# Editing a nanobody against a bacterial HEPN domain-containing protein

The target, a bacterial HEPN domain-containing protein: MANKQNAIEWLKKGYHDLSSARLLYAADHYTDTIANDLQQAIEKILKSFLAYENREIKRTHNLIEIYELVTSHIQIEEHHVRILAIATAYHAKDRYPGPVDLPPKEQVKEVLDFGEALFSKVCGILDVDEKEII

The starting nanobody, numbered sequentially along its chain: QVQLQESGGGLVQAGGSLRLSCAASGTDSHGFRRGWYRQAPGKQREWVAGIQIFRDMEYADFVKGRFTISRDNAKNTVFLQMNSLKPEDTAVYYCNRDDWWLPVVDPPWGKGTQVTVSS

Predicted complex (target, then binder):
Amino acid sequence: MANKQNAIEWLKKGYHDLSSARLLYAADHYTDTIANDLQQAIEKILKSFLAYENREIKRTHNLIEIYELVTSHIQIEEHHVRILAIATAYHAKDRYPGPVDLPPKEQVKEVLDFGEALFSKVCGILDVDEKEII
Amino acid sequence: QVQLQESGGGLVQAGGSLRLSCAASGTDSHGFRRGWYRQAPGKQREWVAGIQIFRDMEYADFVKGRFTISRDNAKNTVFLQMNSLKPEDTAVYYCNRDDWWLPVVDPPWGKGTQVTVSS
């Protein structure tokens, strides 16, 4: 049973995180903060498929795990699936800072571009007018 | 609409080098990911390397350390430098978009550029 409205609620929350990452990136903000917003955005956007199907939404932050549950809706090129592993690592890291704990800005930009593309793709798949999400 | 043109193939001896070029033209040609693919006779087309707008590069395991992908944004051109070539690298090499999503329909492919590596 499809539940488009439930999916829209998840897409809205995902969009808030994505919009935050976009703004912070444009402001040349600290990449660990941007990275965390990106992980959250991608997680919620992918979980919108589970919400659409009224399925139990697992509390995992592992984006590959979530992706594997939704491959009937969306398929990433095999050699690009690594972007999800990168973004999974962005989730609220170890409380102990290290000398290279800030993700490279180029990598964060790639994940941001992926997040933007993912949002648009999912809206298209679920037949959601993305202009009305905002 | 973006148009892509492959060039730079040829015949080389094993251990030799070639540099392939992928020139893009058309609307918004600067703003997309590009990748190199290859297809040997009787085999499926396989991804070789990809490059992001911001020069993040990725390689298939079978070419790692031997091939280098690069990008000249001023010329709107992506290159594949192929060193230490092996007879197994013999194939037609194609340039295309390297999109995030698995395509539902086969994308349009150019003629490619033939690379032949003699033993």

All structures and changes in binding described here were predicted, not measured.

## Design 1: D98E

In the starting nanobody, the first baseline, CDR3 residue D98 hydrogen-bonded to target H79 and H80. Lengthening it to glutamate was predicted to diminish binding. The model could not place the variant reliably. Since the charge was unchanged, the extra methylene probably misaligned the carboxylate with the histidines.

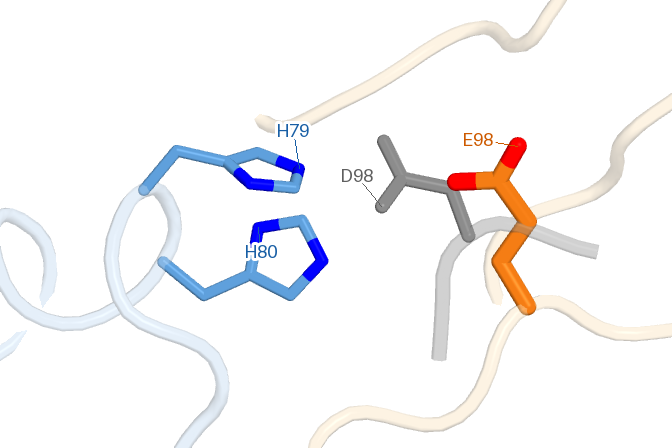
Binder edit D98E, with the old side chain in gray, the new one in orange and target H79 and H80 in blue. The close-ups each come from a single predicted structure, whose polar contacts are dashed; only those that persist from model to model count as bonds in the text.

## Design 2: F54E, E58F and W101N

In CDR2, F54 lay against target K109, and E58 formed a salt bridge with target R82. In CDR3, W101 nestled among target I74, I76, F114, A117, L118 and K121. With all three replaced, the nanobody was far less likely to bind, by the model. No dependable complex emerged. Losing tryptophan from a largely hydrophobic patch was a plausible cause, though the edits were not separated.

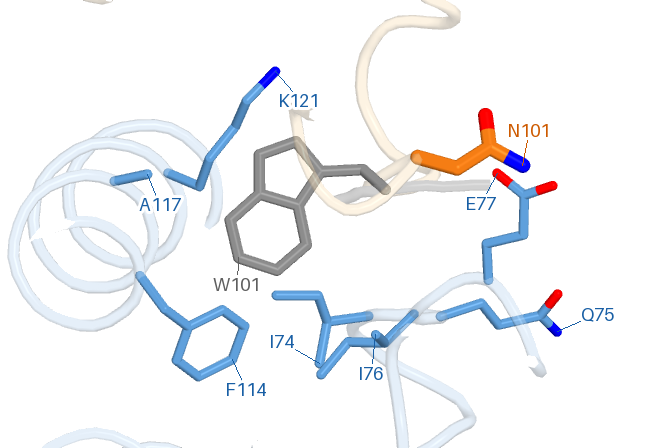
Binder edit W101N near target I74, I76, F114, A117 and K121.

## Design 3: W101D

Here only W101 changed, giving up its place between the target's I74–I76 loop and F114–K121 helix to aspartate. This edit was predicted to diminish binding sharply. The binding geometry became uncertain, probably because a small, charged side chain covered little nonpolar surface and was costly to bury.

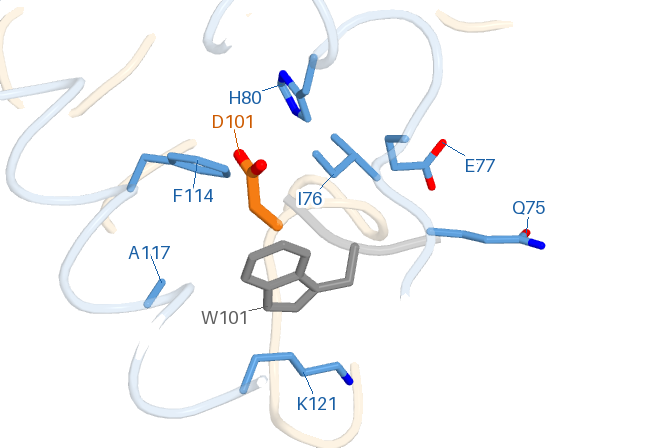
Binder edit W101D, overlaid on the baseline pose, near target I76, F114, A117 and K121.

## Design 4: D98N and L102Y

Binder D98, partner to the two target histidines, became asparagine. L102, which rested against target Q75 and shared a backbone hydrogen bond with it, became tyrosine. The model rated this design less likely to bind and gave it no trustworthy placement. Either the lost charge or the added ring could have been responsible.

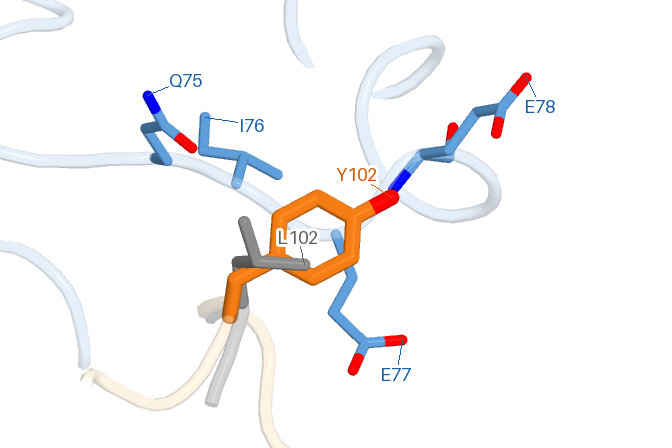
Binder edit L102Y beside target Q75, I76, E77 and E78.

## Design 5: L102H

Histidine replaced binder L102 alongside target Q75, with no other edit. Predicted binding diminished greatly. New contacts could not be assigned, but a rigid, polar ring may have fitted poorly where the two backbones met.

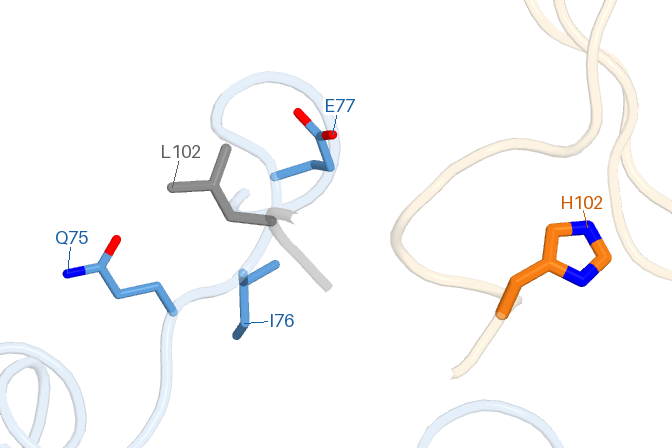
Binder edit L102H, overlaid on the baseline pose, beside target Q75, I76 and E77.

## Design 6: D98S

Binder D98, hydrogen-bonded to target H79 and H80, was shortened to serine. By the model, binding became much less likely, and the complex was poorly defined. Together with the glutamate result, this suggested that the histidines favored a carboxylate at aspartate's particular reach.

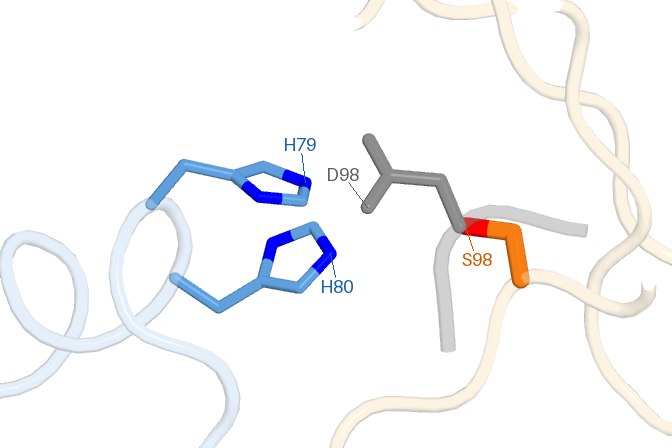
Binder edit D98S facing target H79 and H80.

## Design 7: E58S

Serine replaced binder E58, which had leaned on target R82 and paired with its charge. The edit was predicted to boost binding, and this design became the baseline.

S58 only grazed target R82 and E110. Elsewhere, binder D56 gained packing and a salt bridge with target K109, and binder W100 reached target D113. Removing a larger, negative side chain near the target's acidic E110 may have let the nanobody settle more favorably, outweighing the lost salt bridge.

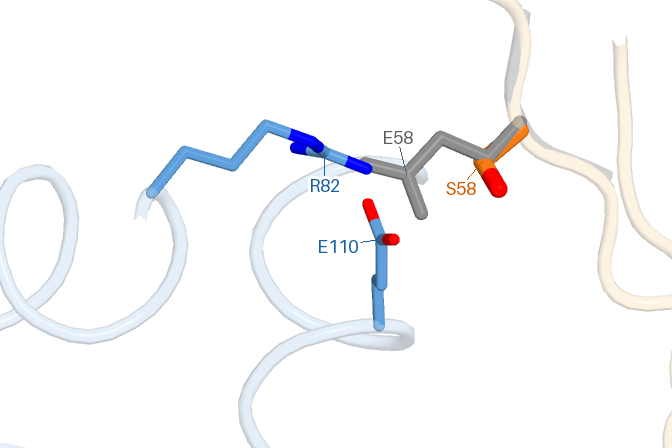
Binder edit E58S near target R82 and E110, with the earlier binder overlaid on the new pose.

## Design 8: R33T

CDR1 residue R33, which formed a salt bridge with target E110, became threonine. The resulting design was less likely to bind, by the model. T33 made no consistent contact with the target, presumably because it lacked both the length and the positive charge needed to engage E110.

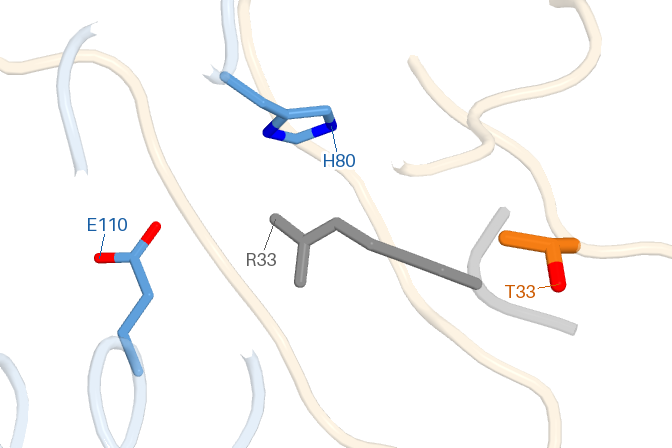
Binder edit R33T with target H80 and E110.

## Design 9: L102F

Binder L102, still paired with target Q75, became phenylalanine. The model predicted strongly diminished binding and found no convincing arrangement. Phenylalanine preserved hydrophobicity, so shape was the likelier problem, consistent with the earlier histidine and tyrosine designs.

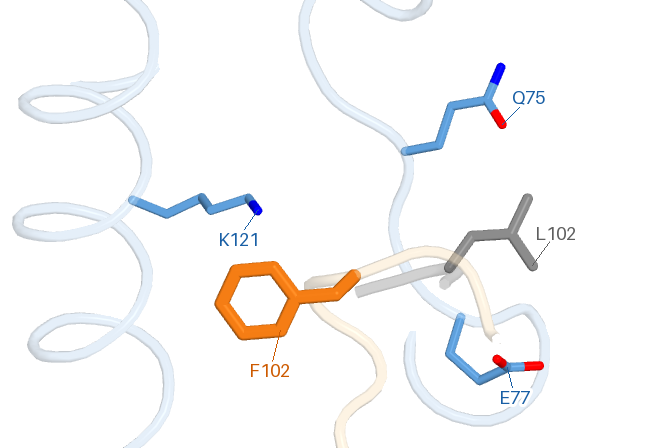
Binder edit L102F, overlaid on the baseline pose, near target Q75, E77 and K121.

## Design 10: D99T

Threonine replaced binder D99, which in this baseline only brushed target E77 and H80. Binding became far less likely, by the model, with no reliable structure for the complex. Such light contacts did not explain the loss, although D99 may have helped to shape CDR3.

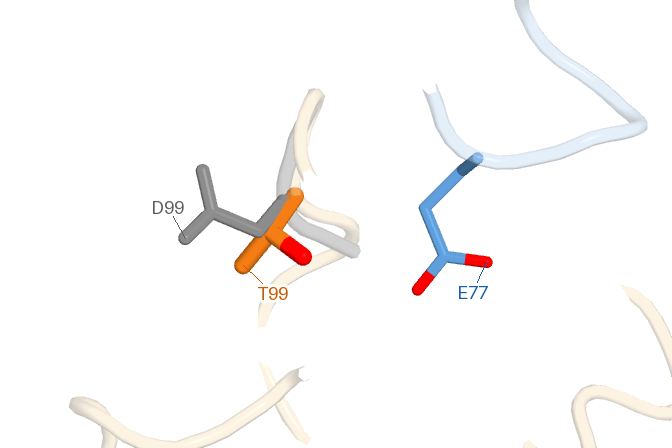
Binder edit D99T beside target E77.

## Design 11: R33Y

Binder R33, the salt-bridge partner of target E110, was exchanged for tyrosine. This was predicted to diminish binding severely, and the new contacts were uncertain. Like threonine, tyrosine removed the positive charge, and its broad ring may also have crowded the interface.

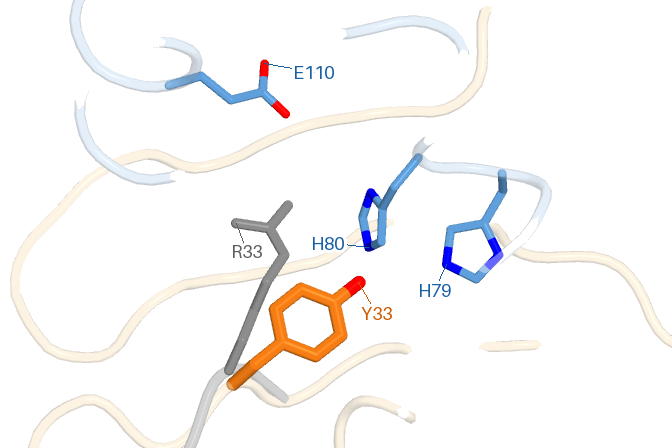
Binder edit R33Y, overlaid on the baseline pose, near target H79, H80 and E110.

## Design 12: W100F, W101F and V104R

Binder W100 shared a backbone hydrogen bond with target E77 and lay against target H80, I83, D113, F114 and A117. It and W101, in the adjoining hydrophobic patch, became phenylalanines, while V104, which had no regular partner, became arginine. Together the edits made binding less likely, by the model.

Both phenylalanines kept the tryptophans' partners, and R104 added a salt bridge to target E77. Smaller rings may have filled the site less snugly, but the contacts did not reveal which edit was costly.

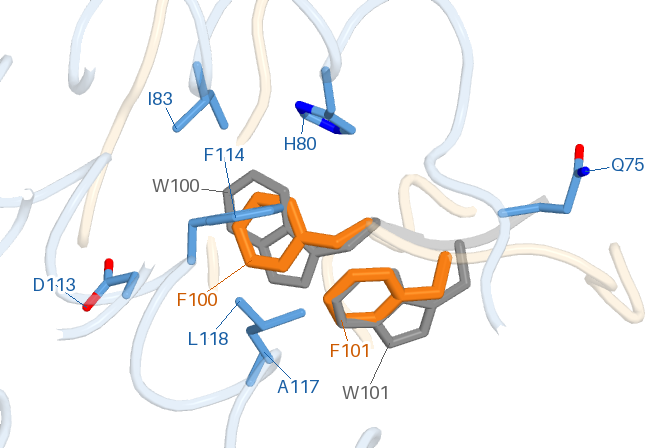
Binder edits W100F and W101F among target H80, I83, D113, F114, A117 and L118.

## Design 13: D98N, D99N and L102S

Asparagines replaced binder D98, bonded to target H79 and H80, and D99, at the fringe of target E77 and H80. L102, beside target Q75, became serine. The model judged this combination much less likely to bind and left its orientation unresolved. Neutralizing two aspartates already sensitive to editing was a reasonable explanation, though serine could have contributed.

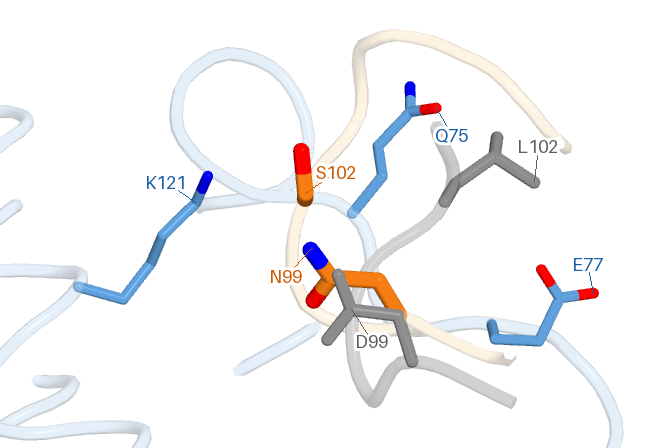
Binder edits L102S and D99N, overlaid on the baseline pose, near target Q75, E77 and K121.

## Design 14: D98N, W100F and W101M

These edits altered binder D98 at the target histidines and both tryptophans around target F114 and A117. Predicted binding diminished steeply, and no contacts could be trusted. Disturbing a polar anchor while shrinking both hydrophobic anchors may have left too little to hold CDR3 in place.

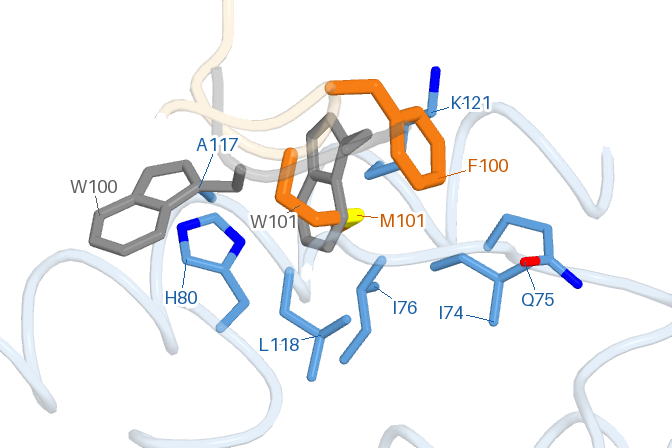
Binder edits W101M and W100F near target I74, I76, H80, A117, L118 and K121.

## Design 15: F54K and L102T

Binder F54, which had no lasting target contact in this baseline, became lysine, and L102, against target Q75, became threonine. The pair was predicted to boost binding and joined E58S in the baseline.

T102 kept both the packing and the backbone bond with Q75, and added a hydrogen bond to the backbone of target I76. Binder Y37, W47 and S58 gained contacts with target H79, R82 and E110, respectively. Threonine's compact shape and hydroxyl plausibly suited the target loop. K54 found no stable partner, but an indirect contribution could not be excluded.

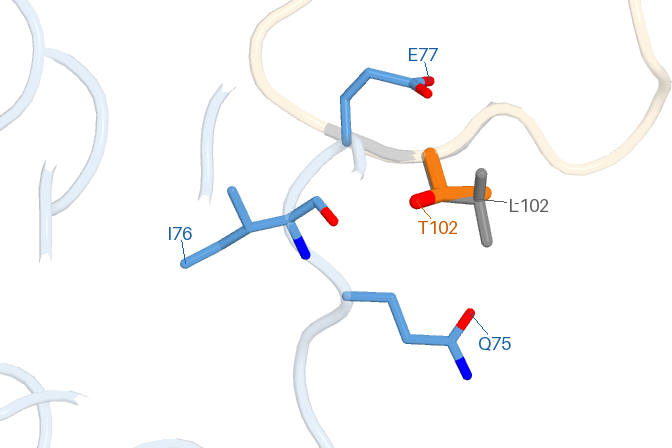
Binder edit L102T beside target Q75, I76 and E77.

## Design 16: D56S

Binder D56 formed a salt bridge with target K109 but also pressed against the like-charged target D113. With serine there, the nanobody was more likely to bind, by the model, and the edit was kept.

S56 touched target K109, E110 and D113 and hydrogen-bonded to D113, while the recently gained contacts of binder W47 and S58 lapsed. Exchanging repulsion for a hydrogen bond apparently mattered more than keeping the salt bridge.

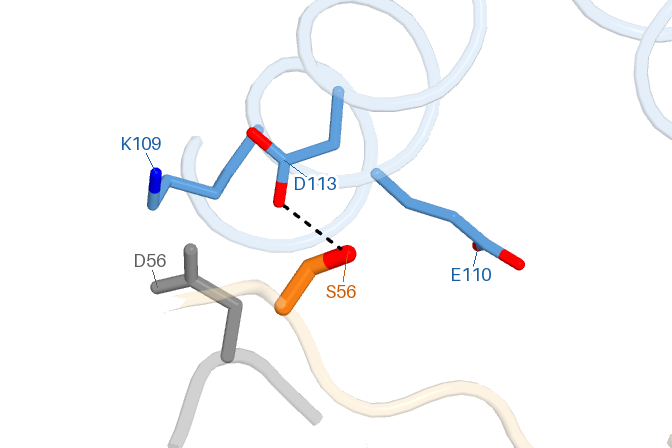
Binder edit D56S among target K109, E110 and D113.

## Design 17: R55K, M57T and W101F

Before these edits, binder R55 had no persistent target contact, M57 skimmed target E110, and W101 occupied the hydrophobic patch. The model predicted that the three replacements would boost binding, and all entered the baseline.

K55 now rested against target D113, where a positive charge was probably welcome, and T57 still only skimmed E110. F101 retained the tryptophan's partners, although binder T102 lost its bond to target I76. Phenylalanine thus appeared acceptable at 101 in this setting, but no single edit could be credited.

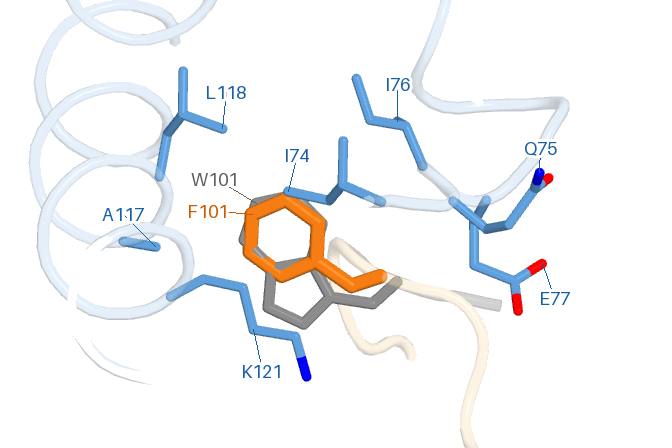
Binder edit W101F among target I74, I76, A117, L118 and K121.

## F54K, R55K, D56S, M57T, E58S, W101F and L102T together

Design 17 was the best overall. By the model, it was far more likely to bind than the starting nanobody, and its interface was predicted with confidence.

Its sequence: QVQLQESGGGLVQAGGSLRLSCAASGTDSHGFRRGWYRQAPGKQREWVAGIQIKKSTSYADFVKGRFTISRDNAKNTVFLQMNSLKPEDTAVYYCNRDDWFTPVVDPPWGKGTQVTVSS

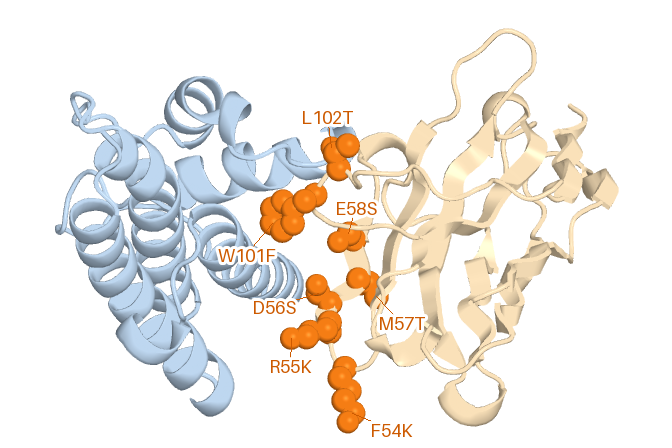
The final complex, with the target in pale blue, the binder in pale orange and side chains that differ from the start as orange spheres.

The predictions favored an interface anchored by CDR3. Binder position 98 called for aspartate facing target H79 and H80, and D99 was best retained despite its sparse contacts. Aromatic residues at 100 and 101 covered the nonpolar surface around target I76, I83, F114 and A117, with tryptophan at 100 and either tryptophan or phenylalanine at 101. Leucine or threonine at 102 allowed backbone pairing with target Q75.

Around this core, framework W47 lay against target H79, H80 and R82, and the model preferred serine to acidic residues at binder 56 and 58, near target E110 and D113. It also preferred arginine at 33 to threonine or tyrosine, although that salt bridge was not among the final contacts. The predictions argued against resizing D98, placing small polar or charged residues at 101, and putting rings at 102.